Scientist: An aspartate sits in a loop between another aspartate and an arginine, a knot of charge on a site that also offers leucine, isoleucine and tyrosine side chains. It belongs to a bacterial anticodon-binding domain-containing protein, and the starting design against it is a helical minibinder of 88 residues.

Target: MVEKYHDDKGIIWPESVAPYQVHLIGLDLKDKSIKSKVFKVYKELLDKNVDVLFDDREEVTAGEKFADADLIGIPIRLVVSKRTDNQVEFKKRTDKKTELLALDDIIGRL

Starting binder: SRERERLVRRIEEKLERLEKEAKGYSKVEQRLFKIQKHRIKKLIKRGGASPKELKRTLRELERGGKKNASAVLKAMARAIVELYEALQ

Predicted starting complex, target first:
Amino acid sequence: MVEKYHDDKGIIWPESVAPYQVHLIGLDLKDKSIKSKVFKVYKELLDKNVDVLFDDREEVTAGEKFADADLIGIPIRLVVSKRTDNQVEFKKRTDKKTELLALDDIIGRL
Amino acid sequence: SRERERLVRRIEEKLERLEKEAKGYSKVEQRLFKIQKHRIKKLIKRGGASPKELKRTLRELERGGKKNASAVLKAMARAIVELYEALQ
């Protein structure tokens, strides 16, 4: 059913057949402020009917979460961490660059 | 309540049985299952979801489990949204 692209890290889903539109990754989740921010992002995505895979595991390293994201290959990755402050990292699976954007700007691109 | 606690245990047991079956799924499907299982377990343990909502979750997982990997993962995704909304 699914025609796949891939690279040396995993699958790259075409957006039309991806199982989720967005892979939301929370880092530094033991910090309550960061946890609150990422759950706010999650809620807003759900309210906009975005299909989101939310990785909220607290006992998994950032590296492991990124490796899982590459393997799963969801087309858009969002990251909330201590480094993002009040913004969100946005990256397309196929792009090498990440962008730091306000949530409203991200919602406009979806 | 005792009913709520029993339903939580039943959902956890169902998730473990589904995970055992998931060893036959693709590597991607297994990773999706692992992430989604974690989400469901956190949501059902928080309290606040009623026995009615927990029964719905269990039924969704059972129905998906009778079909295939895609059906299981879709059932888990639906259950997560419903449980999350119930806790708001």

Colleague: The structures and binding effects here, however plausible, are computed and not measured. At the start, the binder's helix 2 supplies most of the contacts, with help from helix 4. Each mutant is compared with the parent sequence, meaning the best design so far.

Scientist: Should p.Ile35Val with p.Tyr84Trp bind worse than the parent sequence?

Colleague: Yes, it is predicted to bind worse. In the parent, Ile35 on helix 2 rests against target Leu53 and Asp55, and Tyr84 on helix 4 against target Phe39, Tyr42 and Leu46. The mutant has no reliable placement. Either the shorter valine or the bulkier tryptophan could spoil the fit.

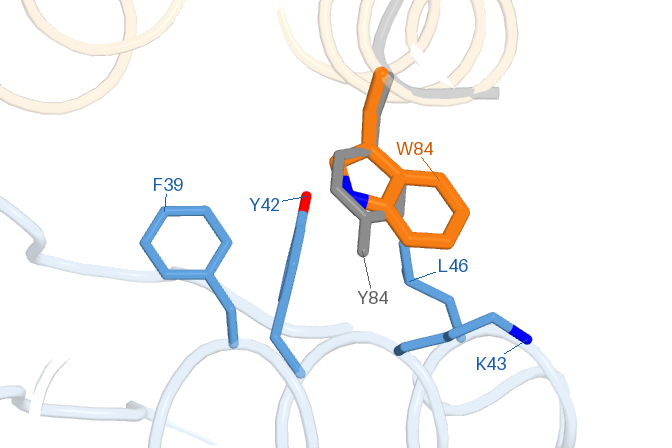
Here p.Tyr84Trp is overlaid on the parent's pose near target Phe39, Tyr42 and Leu46, with the old side chain gray, the new one orange and target residues blue. In every panel, a dashed line is a polar contact in that particular model; a bond that most other predictions lack is treated as absent in the text.

Scientist: Is p.Arg31Ile with p.Val81Ala worth synthesizing for tighter binding?

Colleague: Likely so: predicted binding is far better, and both mutations are kept. On helix 2, Ile31 gives up arginine's salt bridge to target Asp68 but lies against that residue, Leu71 and Ile72. On helix 4, Val81 only grazes target Leu46, and alanine makes no lasting contact. A nonpolar side chain plausibly suits the greasy patch facing position 31, though the mutations share the credit.

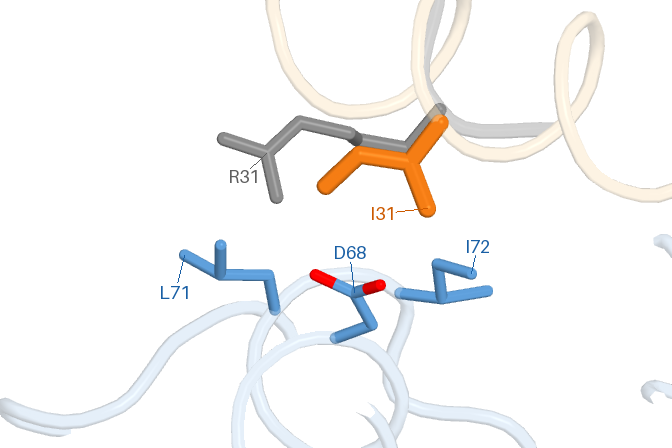
The p.Arg31Ile mutation beside target Asp68, Leu71 and Ile72.

Scientist: Is p.Ile35Glu with p.His38Asn tolerated without loss of affinity?

Colleague: No, a large loss is predicted, with no dependable binding position. Glutamate brings negative charge to where Ile35 meets target Leu53, Asp55 and Arg57. Further along helix 2, the shorter asparagine may not reproduce the hydrogen bonds from His38 to the side chain and backbone of target Asp56.

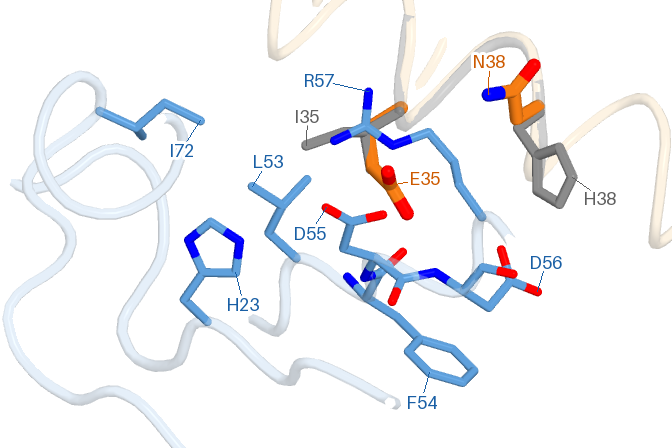
The p.Ile35Glu and p.His38Asn mutations, overlaid on the parent's pose near target Leu53, Asp55, Asp56 and Arg57.

Scientist: How does p.Arg39Val with p.Tyr84Asp change affinity?

Colleague: It probably lowers it greatly, and the modelled pose is uncertain. Arg39, on helix 2, lies against target Phe54 and forms a salt bridge with Asp56, which valine cannot do. Aspartate also swaps the ring covering target Tyr42 and Leu46 for a small charged group. Either could be costly.

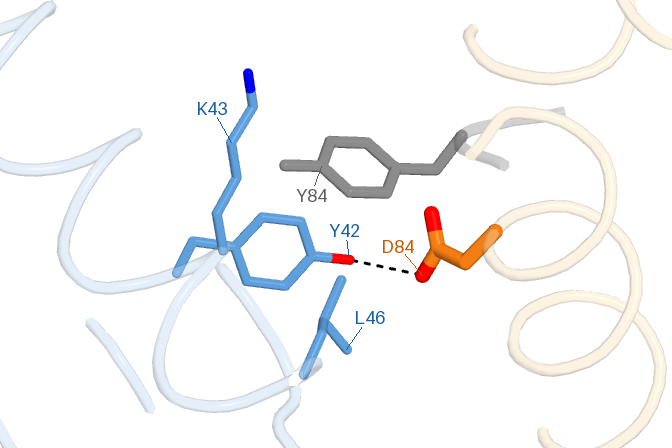
The p.Tyr84Asp mutation near target Tyr42, Lys43 and Leu46.

Scientist: Predict the consequence of p.Lys27Tyr with p.Arg39Phe for target engagement.

Colleague: Probably weaker engagement, in a different pose. Position 27 on helix 2 leaves target Leu71 for Arg57, while Phe39 leaves target Phe54 and Asp56 for Trp13, Val17 and Pro19. Losing the salt bridge may free the binder to settle elsewhere.

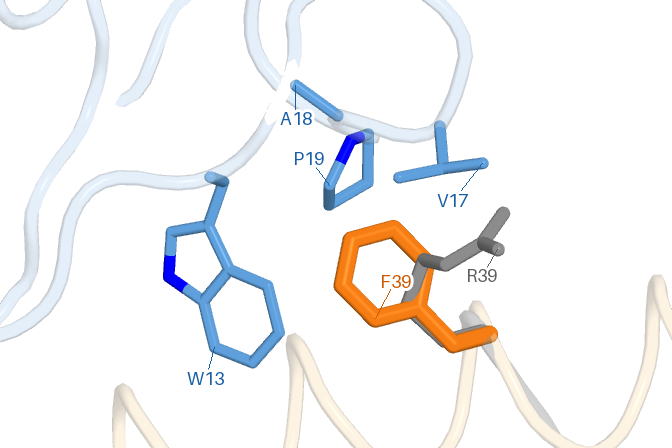
The p.Arg39Phe mutation near target Trp13, Val17 and Pro19, with the parent overlaid on the new pose.

Scientist: Should p.Lys27Leu bind worse than the parent sequence?

Colleague: No, it is expected to bind better, and it is carried forward. Both side chains touch target Leu71. Leucine presumably offers that nonpolar neighbor a better surface, with no charge to accommodate.

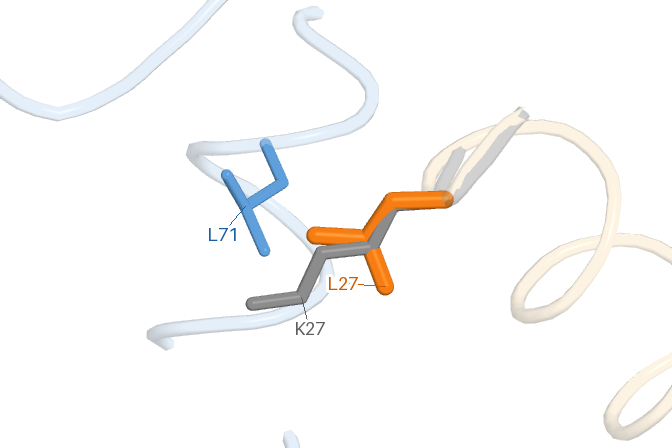
The p.Lys27Leu mutation beside target Leu71.

Scientist: Would p.Lys42Gly with p.Arg46Glu be worth making?

Colleague: Likely yes: predicted binding improves, and both join the parent sequence. Lys42 on helix 2 pairs with target Glu58 but also sits near the like charge of target Lys35; glycine drops both interactions. Position 46, on the same helix, has no stable contact either way. Binder Arg39 gains a hydrogen bond to target Tyr42. Relief of repulsion may contribute, but the mutations are not separated.

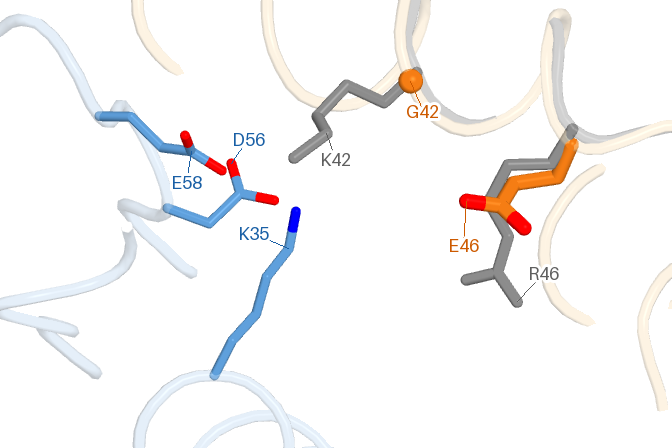
The p.Lys42Gly and p.Arg46Glu mutations with target Lys35, Asp56 and Glu58.

Scientist: Is p.Arg2His with p.Arg39His tolerated?

Colleague: No, predicted affinity falls sharply, and no convincing pose emerges. Arg2 on helix 1 has no regular partner on the target, whereas Arg39 engages target Tyr42, Phe54 and Asp56. That makes position 39 the likelier cause, since histidine is shorter and mostly neutral.

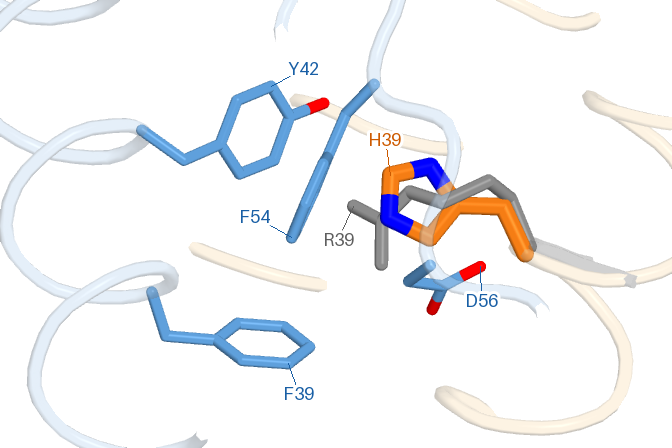
The p.Arg39His mutation among target Phe39, Tyr42, Phe54 and Asp56.

Scientist: What does p.Lys34Gly do to affinity?

Colleague: It probably lowers it a great deal, leaving the binder without a trustworthy placement. Lys34 only brushes target Arg57, so contacts don't explain this. Glycine in the middle of helix 2 may destabilize the main binding helix.

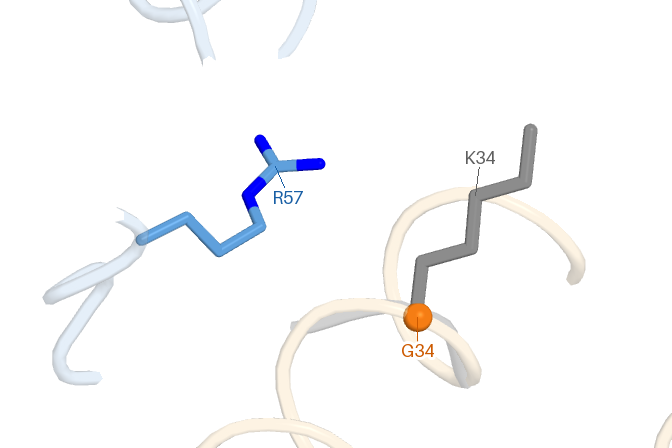
The p.Lys34Gly mutation, overlaid on the parent's pose near target Arg57.

Scientist: What do you predict for engagement with p.Leu32Ile and p.Ile80Val?

Colleague: Probably stronger engagement, so both are retained. On helix 2, Ile32 keeps leucine's contacts with target Leu53 and Ile72 and adds Val17. Position 80, on helix 4, skims target Tyr42 before and after. Isoleucine's branching may fit this nonpolar cluster better, though the valine could also contribute.

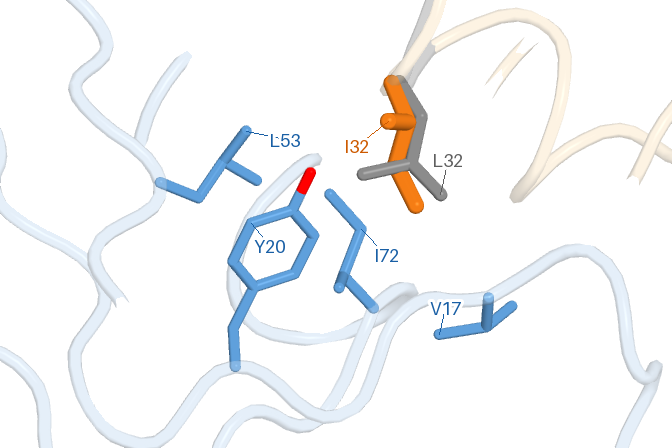
The p.Leu32Ile mutation among target Val17, Tyr20, Leu53 and Ile72.

Scientist: Should p.Gln36Tyr with p.Arg39Tyr bind worse than the parent sequence?

Colleague: Yes, far worse by prediction, and the pose changes. Gln36 on helix 2 hydrogen-bonds to target Tyr20 and touches Leu53; Tyr36 instead meets target Asp68, Leu71 and Ile72. Tyr39 abandons target Tyr42, Phe54 and Asp56 for Ile11, Trp13 and Ile72. Both rings find new hydrogen bonds, which apparently fail to compensate.

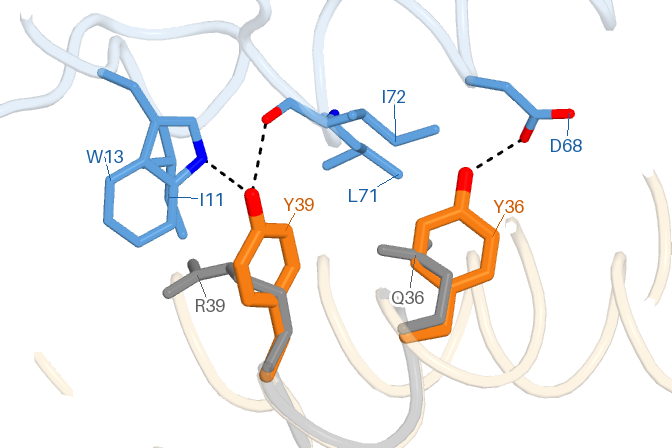
The p.Gln36Tyr and p.Arg39Tyr mutations near target Ile11, Trp13, Asp68, Leu71 and Ile72, with the parent overlaid on the new pose.

Scientist: Is p.Arg39His with p.Leu73Ile worth synthesizing?

Colleague: No, it probably binds far worse. His39 still touches target Tyr42 and Phe54, but loses the hydrogen bond to Tyr42 and has only a hydrogen bond in place of the Asp56 salt bridge. On helix 4, position 73 moves from target Ser16 to Tyr20, and binder Lys34 now approaches the like charge of target Arg57. Any of these may hurt.

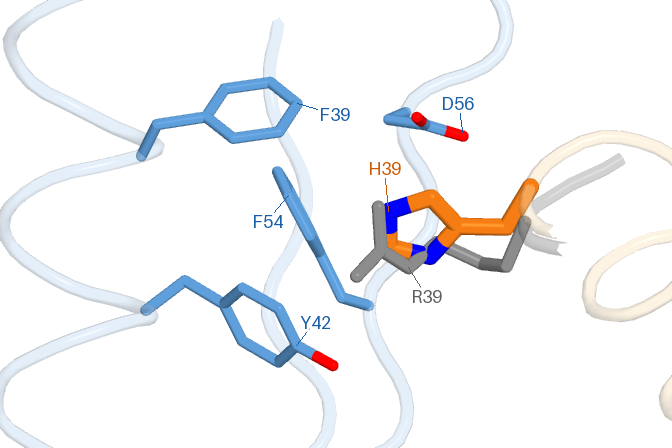
The p.Arg39His mutation with target Phe39, Tyr42, Phe54 and Asp56.

Scientist: Can the binder take p.Glu29Met with p.Leu73Met without losing affinity?

Colleague: No, the predicted loss is large. Glu29 on helix 2 hydrogen-bonds to target Ser16, and Leu73 leans on the same serine. Met29 makes no persistent contact, and Met73 turns to target Pro19. Extra packing elsewhere seems not to make up for releasing Ser16.

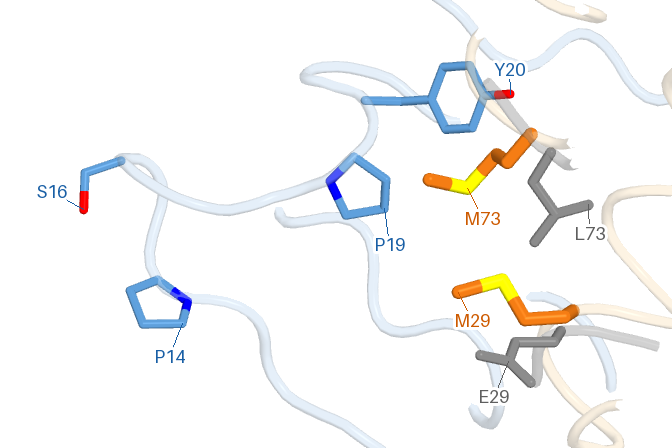
The p.Glu29Met and p.Leu73Met mutations near target Ser16, Pro19 and Tyr20.

Scientist: How does p.Ile35Glu alone change affinity?

Colleague: It probably lowers it steeply, with no credible pose, so this mutation does harm even without p.His38Asn. A carboxylate would be poorly solvated against target Leu53 and repelled by Asp55, the residues that isoleucine covers.

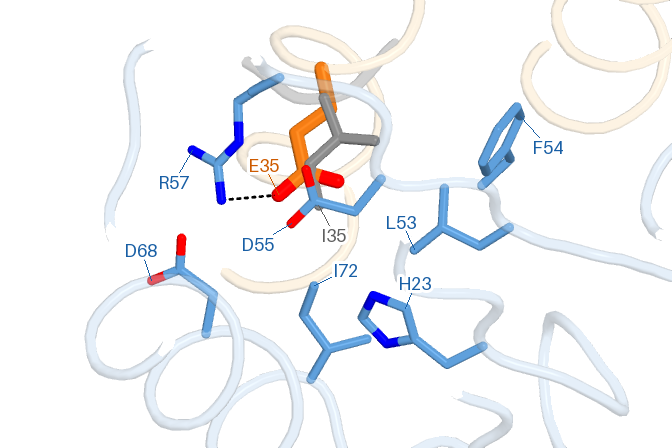
The p.Ile35Glu mutation, overlaid on the parent's pose near target Leu53, Asp55 and Arg57.

Scientist: Predict the consequence of p.Gln36Ile for engagement.

Colleague: Probably much weaker engagement. Isoleucine keeps the contact with target Leu53 but cannot hydrogen-bond to Tyr20, and binder Arg39 loses its hydrogen bond to target Tyr42 as well. This position seems to need a polar tip.

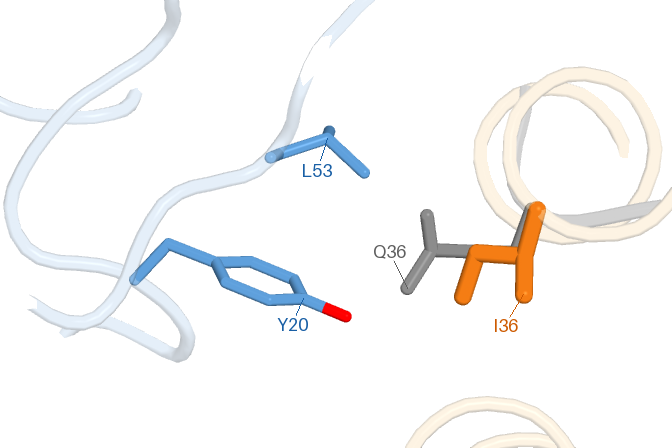
The p.Gln36Ile mutation beside target Tyr20 and Leu53.

Scientist: Should p.Glu29Asn with p.Arg39Ser bind worse than the parent sequence?

Colleague: Yes, it is expected to bind far worse. Asn29 lets go of target Ser16. Ser39 hydrogen-bonds to target Asp56 but offers no salt bridge and misses Tyr42 and Phe54. Binder His38 also loses target Asp56, and Leu27 loses target Leu71. Both replacements may simply be too short.

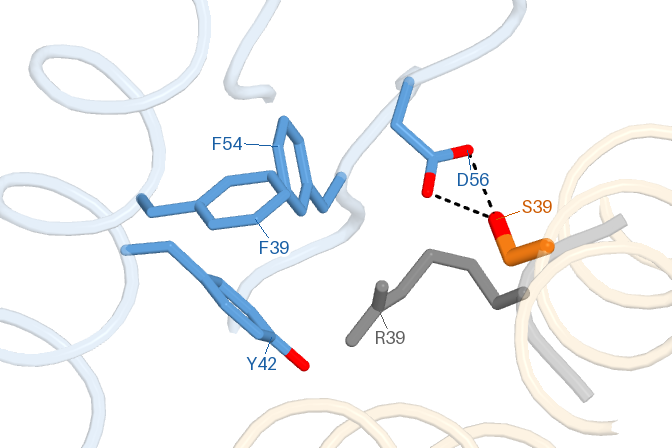
The p.Arg39Ser mutation among target Phe39, Tyr42, Phe54 and Asp56.

Scientist: Is p.Leu27Phe with p.His38Met worth making for tighter binding?

Colleague: No, predicted binding is far worse, and the placement is unresolved. Phenylalanine may be too bulky where Leu27 meets target Leu71. Methionine cannot replace the hydrogen bond from His38, whose ring lies against target Asp56 and Arg57. Their effects cannot be told apart.

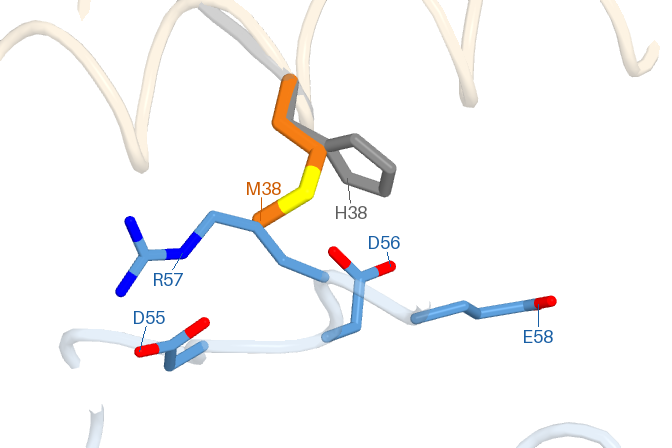
The p.His38Met mutation, overlaid on the parent's pose near target Asp55, Asp56, Arg57 and Glu58.

Scientist: Is p.Leu73Thr with p.Val80Leu tolerated?

Colleague: No, much affinity is predicted to be lost. Position 73 trades target Ser16 for Tyr20, while position 80 still only skims target Tyr42. The pose shifts, parting binder Leu27 from target Leu71 and binder Arg39 from target Tyr42. Changes on helix 4 may thus disturb how helix 2 sits.

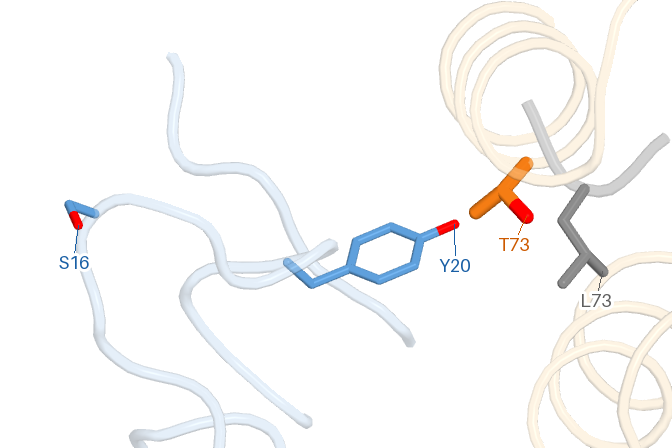
The p.Leu73Thr mutation near target Ser16 and Tyr20.

Scientist: How does p.Ile31Arg with p.Val80Ile change affinity?

Colleague: It probably lowers it. Both restore starting residues. Arg31 regains the salt bridge to target Asp68 and still touches Leu71 and Ile72, while Ile80, like valine, hardly reaches target Tyr42. This fits a preference for isoleucine at 31, though again that position does not change alone.

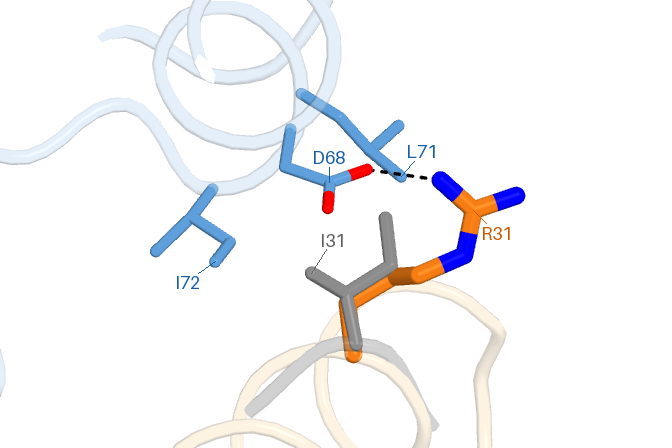
The p.Ile31Arg mutation beside target Asp68, Leu71 and Ile72.

Scientist: Which design comes out best?

Colleague: The one carrying p.Lys27Leu, p.Arg31Ile, p.Leu32Ile, p.Lys42Gly, p.Arg46Glu, p.Ile80Val and p.Val81Ala. It is predicted to bind far better than the start, with a confidently modelled interface.

Final binder: SRERERLVRRIEEKLERLEKEAKGYSLVEQIIFKIQKHRIKGLIKEGGASPKELKRTLRELERGGKKNASAVLKAMARAVAELYEALQ

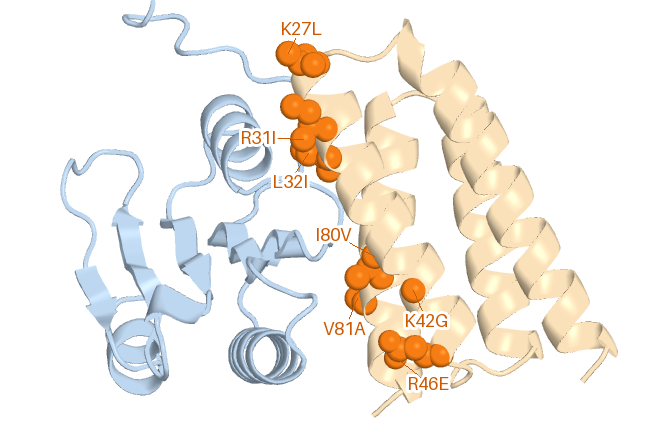
The final complex, with the target pale blue, the binder pale orange and side chains that differ from the start as orange spheres.

Scientist: So what does this target want from a binder?

Colleague: The predictions favor a helix that is aliphatic along one stretch and polar along the next. Binder Leu27, Val28, Ile31, Ile32 and Ile35 cover the nonpolar surface formed by target Val17, Leu53, Leu71 and Ile72. Then Gln36 hydrogen-bonds to target Tyr20, His38 to target Asp56, and the long, positive Arg39 spans target Tyr42, Phe54 and Asp56. At the edges, binder Glu29 and Leu73 hold target Ser16, and the Tyr84 ring covers target Tyr42 and Leu46.

The clearest things to avoid, each shown by a single mutation, are glutamate at binder position 35, glycine at 34 and isoleucine in place of the polar Gln36; leucine is likewise favored over lysine at 27. Every mutant replacing Arg39, His38, Glu29, Leu73 or Tyr84 is also predicted to bind worse, though always alongside another mutation. Salt bridges appear to differ in value: the favored design gives up those to target Asp68 and Glu58 and keeps the one to Asp56.